The target is the core-binding (CB) domain of a bacterial protein, with the sequence: MSALLRTKFTNHMTLRGFSPKTKEAYIGTVARLAGYFHKSPDRLSNDQIQAYLLHLINERKLAWSSVNVVFSGLRCFYSNVLKWDKTLFHIPPRSGQKKLPKLLSLEQVHRKLKATAYKKIN

The starting design is a 72-residue minibinder: STLREQIRENQEKLSDYLTILQMLLGLLDEDDEDSAFSAEEKAENRRIIAEYTPKAIATQARIIALTRELNQ

Predicted structure:
Amino acid sequence: MSALLRTKFTNHMTLRGFSPKTKEAYIGTVARLAGYFHKSPDRLSNDQIQAYLLHLINERKLAWSSVNVVFSGLRCFYSNVLKWDKTLFHIPPRSGQKKLPKLLSLEQVHRKLKATAYKKIN
Amino acid sequence: STLREQIRENQEKLSDYLTILQMLLGLLDEDDEDSAFSAEEKAENRRIIAEYTPKAIATQARIIALTRELNQ
């Protein structure tokens, strides 16, 4: 079971052309999430993953870039290995960084702003 | 709970613990500057292995004992 999940994740990332360093980082991220809850990662819910990301932000106080690596690895795993139709966990946008307007524009920014919030979020 | 239920619960725990350990086994944990892991991450990975290894061993021993009791 466990070897199967790691093998599936590694193979998926290899087929996506991920570097060895990225593959190790993502595997480590999933392992630490699973260790946080004492459960195999396939038995965790969206709410639990969200709570883990909040823990990293609020208690571990990781920099945004570190949390983003965790977030990216978890989305990759749950979407592509566990085949979740939709991941519902998220992180806040990078503070003070807005070269990516598509996230900010839709809801709070776009109340009276660019209403055409375009949620082509993948 | 019945012996069968206790065995099943412990098998699920063992599966969880082994999955956690297996994710980390085989990762390169060298003193390589190209490692994906910071020193803090390496230390956390080691703490996870140290926590779950004895848990897995104890859980397996518990399953064995329960199985012997069931077969009496």

The site is a largely helical surface of the target, centred on Ile27, Gly28, Val30, Ala31, Ala34 and Gly35. Around these small or nonpolar residues lie Arg6, Lys21, Glu24, Arg32, Arg60 and a loop running from His38 to Arg43. The binder meets this surface with two helices and the loop that joins them.

All structures and outcomes described here come from prediction, and none from measurement. Each candidate is made from, and compared with, the baseline, meaning the best design up to that point.

## Candidate 1: Q22G

Gln22, in the binder's first helix, rests against target Ser2 and Ala3, and its backbone forms a hydrogen bond with target Arg6. With glycine in its place, predicted affinity is essentially unchanged, and the baseline stays. The side-chain packing disappears while the backbone bond survives, suggesting that the packing contributes little.

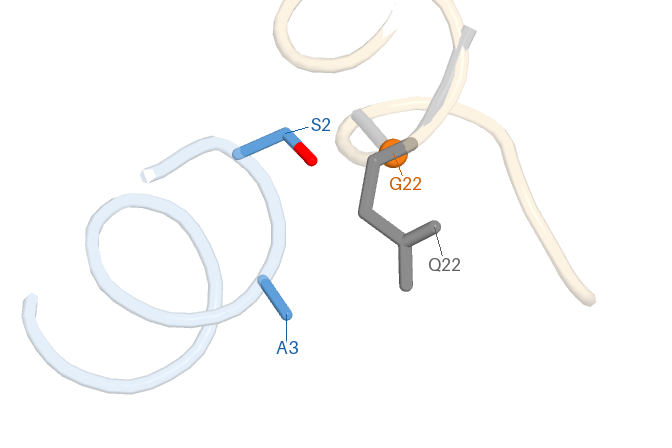
Q22G beside target Ser2 and Ala3, with the old side chain in gray, the new residue in orange and target residues in blue. Throughout, dashed lines are the polar contacts of just the one model drawn; the description keeps to bonds found in a majority of the models.

## Candidate 2: G26T

Threonine replaces Gly26, a binder loop residue that only grazes target Arg6. Computed binding goes down sharply, and the mutation is discarded. The candidate cannot be placed reliably on the target. Glycine may permit a backbone turn or close approach that a branched side chain hinders.

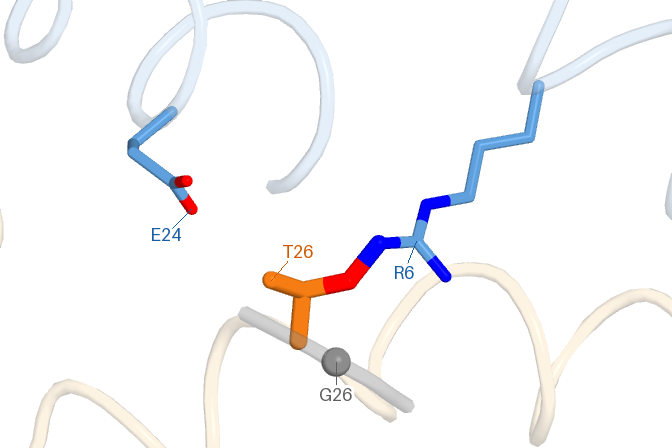
G26T with target Arg6 and Glu24.

## Candidate 3: L27Y

Leu27 of the binder loop, here changed to tyrosine, lies against target Arg6, Glu24 and Ile27. The mutation is computed to be strongly unfavorable and is not kept. No dependable bound structure emerges, perhaps because the space that accommodates leucine cannot take a large ring with a polar tip.

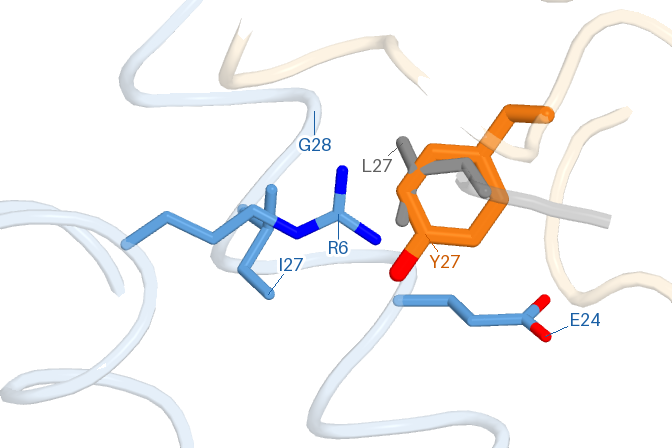
L27Y with target Arg6, Glu24, Ile27 and Gly28.

## Candidate 4: L27M and K55S

The same leucine becomes methionine, while Lys55 in the binder's second helix, which just reaches target His38, becomes serine. Predicted affinity falls, and both mutations are dropped. The binding geometry is uncertain. A flexible methionine might fill the leucine's place less well, but its effect cannot be separated from that of K55S.

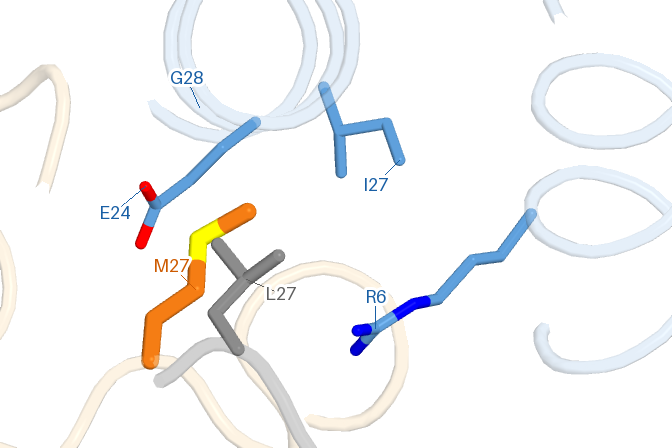
L27M with target Arg6, Glu24, Ile27 and Gly28.

## Candidate 5: L27I

Isoleucine preserves the size and nonpolar character of binder Leu27, but presents a different shape to target Arg6, Glu24 and Ile27. The modelled interface deteriorates, so leucine stays. The new side chain touches only target Ile27. Nearby, binder Ala36 loses contact with target Glu24, while binder Phe37 gains one with target Ala25. Branching closer to the backbone apparently spoils the fit.

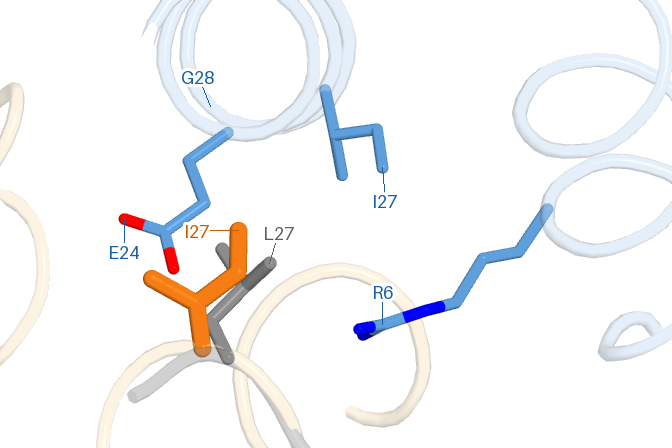
L27I with target Arg6, Glu24, Ile27 and Gly28.

## Candidate 6: L18D

Aspartate replaces Leu18, which sits in the binder's first helix in marginal contact with target Ser2. Computed binding holds about level, and the baseline is retained. Asp18 forms a hydrogen bond with that serine, but a bond at the edge of an interface may offer little over one with water.

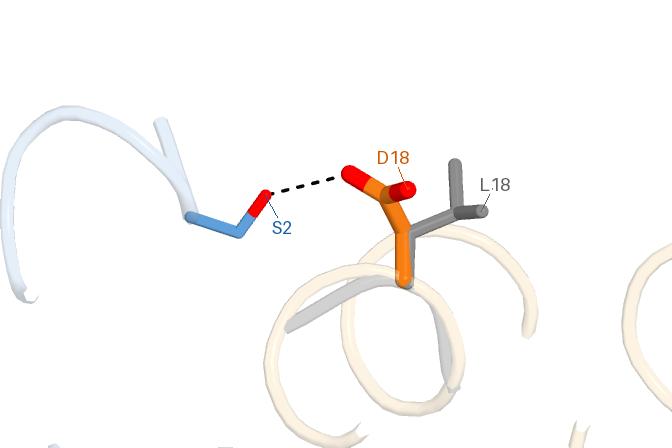
L18D with target Ser2.

## Candidate 7: S35R and A36M

In the binder loop, Ser35 brushes target Lys21, and Ala36 nestles against target Lys21, Glu24 and Ala25. Changing them to arginine and methionine is computed to be unfavorable, and neither is adopted. The resulting contacts cannot be assigned with confidence. Methionine may crowd the target helix, or arginine may be repelled by target Lys21; the pair does not distinguish these possibilities.

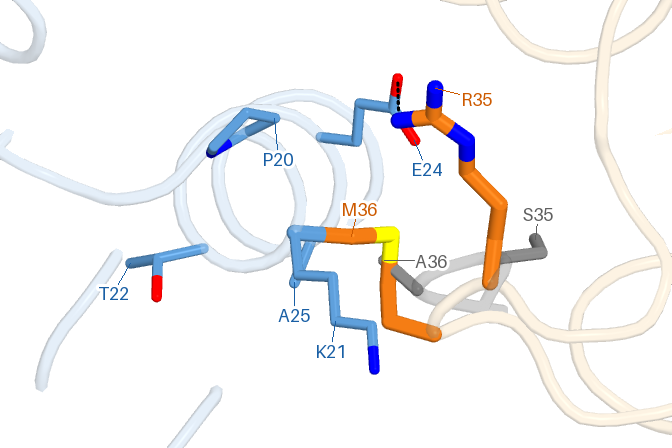
S35R and A36M with target Pro20, Lys21, Thr22, Glu24 and Ala25.

## Candidate 8: E12Q

Glu12, in the binder's first helix, lies against target Arg43 and forms a salt bridge with it. Glutamine has a similar shape without the charge. Predicted affinity rises, and E12Q enters the baseline. Gln12 keeps the packing and loses the salt bridge, so the contacts alone do not explain the gain. Since binder Asp16 also pairs with that arginine, a second acid may be redundant.

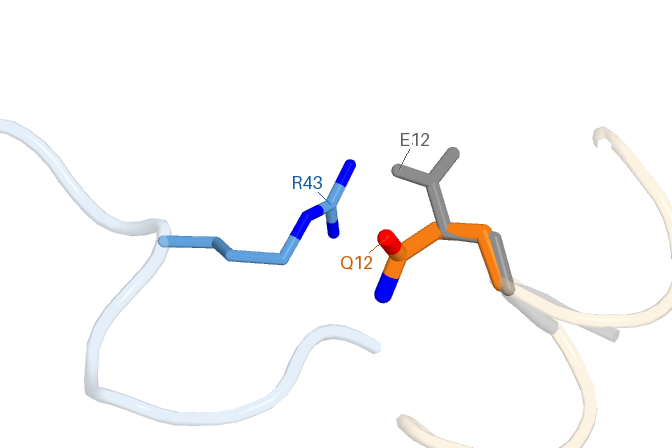
E12Q with target Arg43.

## Candidate 9: M23I and D34N

In this baseline, Met23 of the binder's first helix stretches across target Arg6, Ile27, Val30 and Ala31, and the backbone of binder loop residue Asp34 hydrogen-bonds to target Lys21. With isoleucine and asparagine in their respective places, the modelled interface deteriorates severely, and the pair is rejected. No reliable arrangement is found. Losing methionine's reach into the nonpolar centre is a plausible cause, although D34N may contribute.

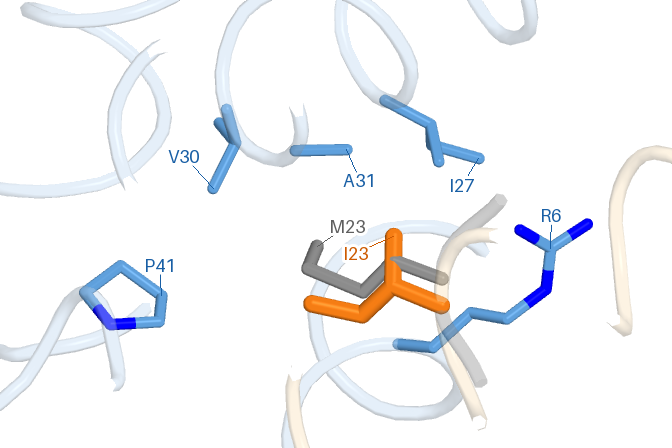
M23I with target Arg6, Ile27, Val30, Ala31 and Pro41.

## Candidate 10: D16S and G26E

Serine replaces Asp16 of the binder's first helix, which touches target Lys39, hydrogen-bonds to the backbone of target Ser40 and forms a salt bridge with target Arg43. Binder Gly26, near target Arg6, becomes glutamate. Predicted affinity falls steeply, leaving the baseline as it was. The complex is too uncertain to interpret. Either mutation could be responsible, since one removes a charged anchor and the other a glycine whose earlier replacement was costly.

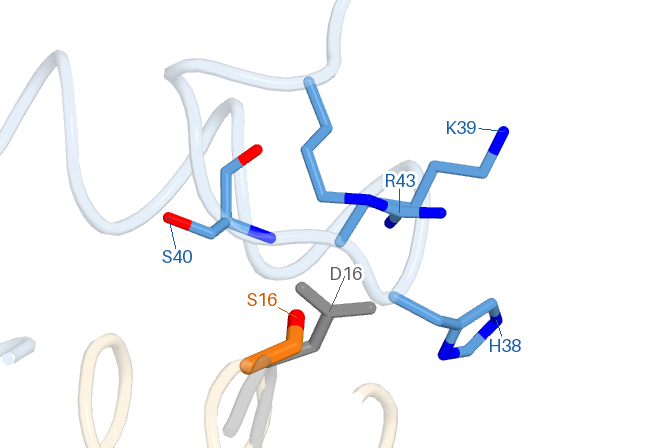
D16S, laid onto the earlier design's pose, with target His38, Lys39, Ser40 and Arg43.

## Candidate 11: I20F

Ile20, in the binder's first helix, sits against target Ala34, Gly35 and His38. When it becomes phenylalanine, computed binding goes down by a wide margin, and isoleucine is retained. The prediction settles on no trustworthy complex. Small target residues let the binder approach closely here, probably leaving too little room for a ring.

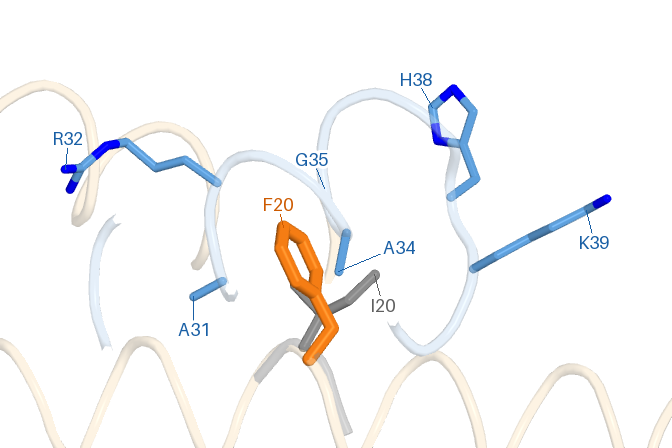
I20F, laid onto the earlier design's pose, with target Ala31, Arg32, Ala34, Gly35, His38 and Lys39.

## Candidate 12: I20E

Glutamate now takes the place of binder Ile20 opposite target Ala34, Gly35 and His38. This mutation is computed to be highly unfavorable and is set aside. Again the binder has no well-defined placement, and burying a charge is the likely penalty. Together, the two substitutions suggest that the position needs both moderate size and nonpolar character.

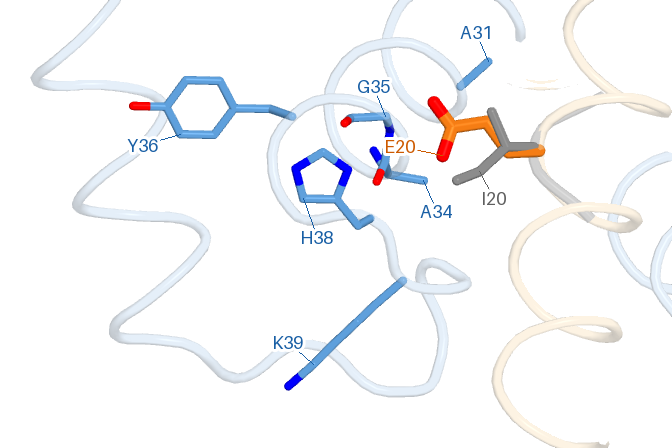
I20E, laid onto the earlier design's pose, with target Ala31, Ala34, Gly35, Tyr36, His38 and Lys39.

## Candidate 13: I48V

Ile48, in the binder's second helix, leans on target Arg32, and valine shortens it by one carbon. Predicted affinity falls, so the mutation is not carried forward. Val48 makes no persistent contact with the target, suggesting that the extra reach matters. Elsewhere, binder Asp34 loses its backbone bond to target Lys21 and binder Ala36 its contact with target Ala25, while the backbone of binder Leu25 gains a hydrogen bond to target Arg6.

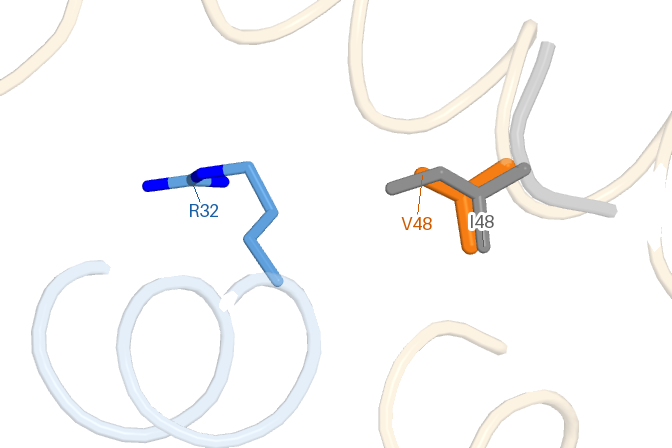
I48V with target Arg32.

## Candidate 14: F37N

Phe37 of the binder loop lies over target Glu24 and Gly28. On its replacement by the smaller, polar asparagine, the modelled interface improves, and F37N joins E12Q in the baseline. Asn37 only skims target Glu24, Ala25 and Arg32, so no strong new contact accounts for the result. Removing a bulky ring may let the loop settle more comfortably.

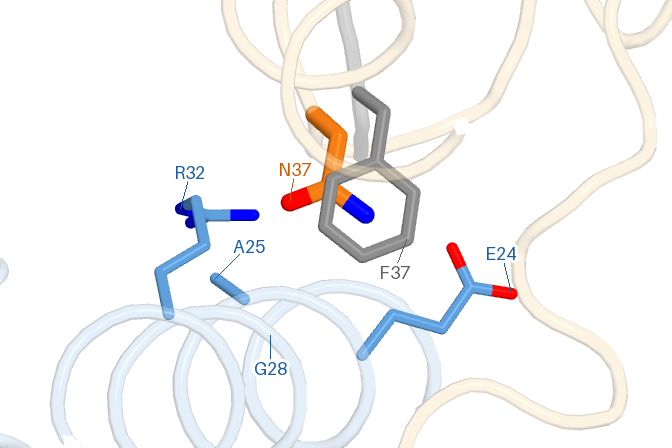
F37N with target Glu24, Ala25, Gly28 and Arg32.

## Candidate 15: L25K and Y52T

Lysine replaces Leu25 of the binder's first helix, whose backbone hydrogen-bonds to target Arg6. Threonine replaces Tyr52 of the binder's second helix, which packs against target Gly35 and His38 and hydrogen-bonds to both, in the glycine's case through its backbone. Computed binding goes up markedly, and both mutations pass into the baseline.

Lys25 scarcely meets target Arg6, and Thr52 has no lasting target contact. The new contacts arise elsewhere: binder Asp16 packs against target Arg43, binder Ile20 reaches target Lys39, and binder Asn37 hydrogen-bonds to target Arg32. Binder Gln22 loses a hydrogen bond to the backbone of target Ala3. Removing the tyrosine may allow closer seating, and lysine may suit a solvent-facing position, but neither mutation can be credited alone.

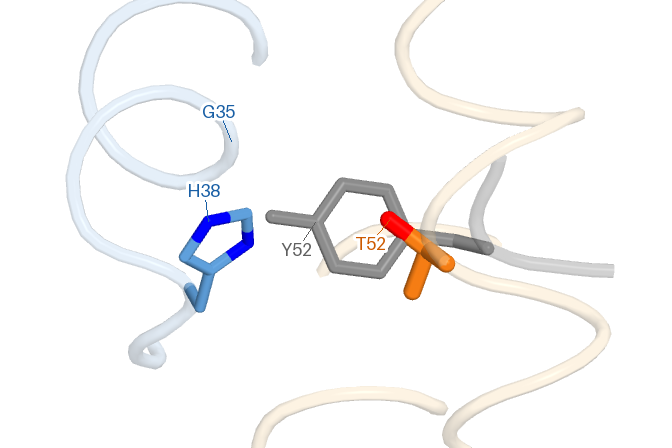
Y52T with target Gly35 and His38.

## Candidate 16: K55N

Lys55 of the binder's second helix now forms a hydrogen bond with target His38. Exchanging it for asparagine leaves predicted affinity about where it was, and the baseline keeps lysine. The shorter side chain no longer engages the target consistently, which implies that this bond is dispensable.

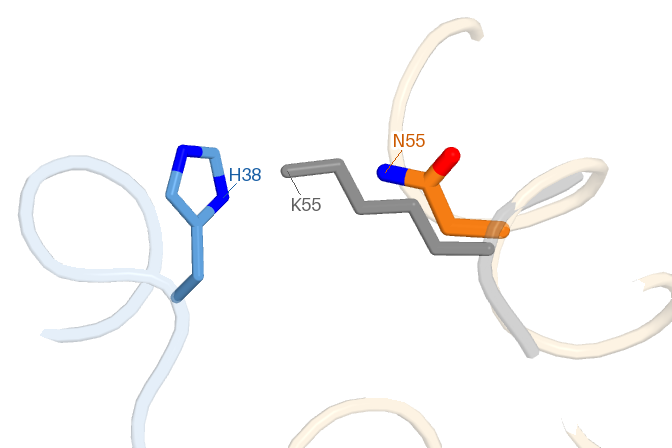
K55N with target His38.

## Candidate 17: N37L

Leucine replaces Asn37, the binder loop residue hydrogen-bonded to target Arg32. The modelled interface is neither appreciably better nor worse, and asparagine remains. Leu37 packs against target Glu24 instead. Binder Gln22 gains contact with target Ser2, while binder Ala36 and Lys55 lose their respective interactions with target Ala25 and His38. Since polar and nonpolar residues serve similarly, the earlier gain here probably reflects removal of the ring.

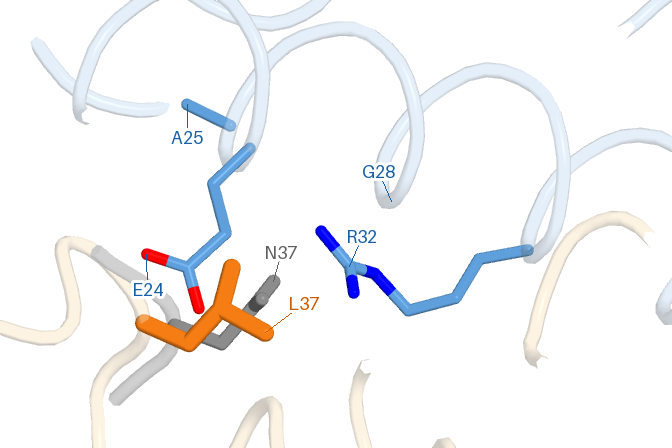
N37L with target Glu24, Ala25, Gly28 and Arg32.

## Candidate 18: E44A

Glu44, in the binder's second helix, lies along target Arg32 and forms a salt bridge with target Arg60. After truncation to alanine, computed binding hardly moves, and the baseline stands. Ala44 loses the salt bridge and has only faint contact with target Arg32. The bridge may be too exposed to contribute much, and neighbouring binder residues probably suffice to hold Arg32.

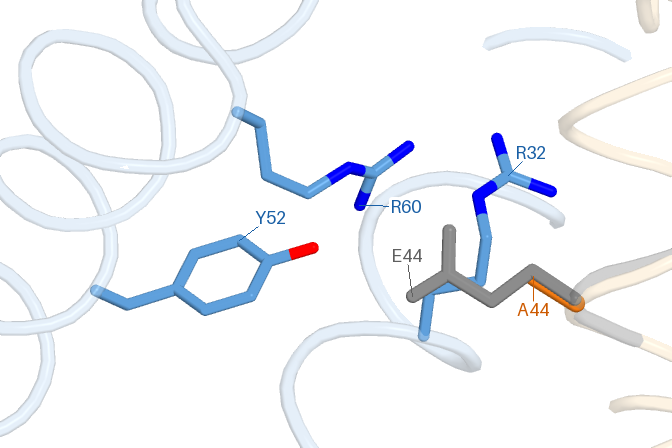
E44A with target Arg32, Tyr52 and Arg60.

## The resulting design and the target's preferences

The best design overall is candidate 15, which carries E12Q, L25K, F37N and Y52T. Its interface is modelled with confidence, and its predicted affinity is far above that of the starting design.

Its sequence is: STLREQIRENQQKLSDYLTILQMLKGLLDEDDEDSANSAEEKAENRRIIAETTPKAIATQARIIALTRELNQ

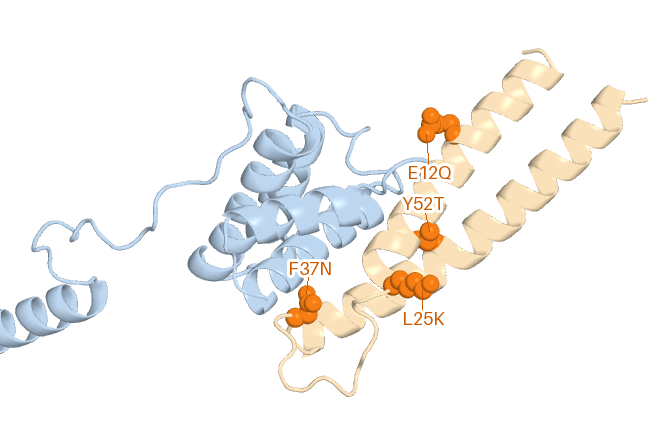
The whole final complex, with the target in pale blue, the binder in pale orange and side chains that differ from the start as orange spheres.

The predictions favor a binder that covers the target's central patch with closely fitting, nonaromatic hydrophobic side chains. The clearest cases are binder Ile20, against target Ala34, Gly35 and His38, and binder Leu27, against target Ile27, where even the isomeric isoleucine fares worse. Binder Ile48 appears to need its full length to reach target Arg32, and glycine is preferred at binder position 26. Binder Met23, over target Val30, and binder Asp16, bonded to target Ser40 and Arg43, also seem worth preserving, as do the small loop residues Ser35 and Ala36, although the evidence for all four comes from paired mutations.

Around this core, the predictions favor neutral glutamine over glutamate at binder position 12, a side chain smaller than phenylalanine at 37, and lysine at 25 together with threonine at 52. Binder positions 18, 22, 44 and 55 tolerate the single substitutions tried, so adding a peripheral hydrogen bond or salt bridge cannot be assumed to raise computed binding. The changes to avoid, on these predictions, are aromatic rings at binder positions 20 and 27, a negative charge at 20, a shorter side chain at 48 and loss of the loop glycine.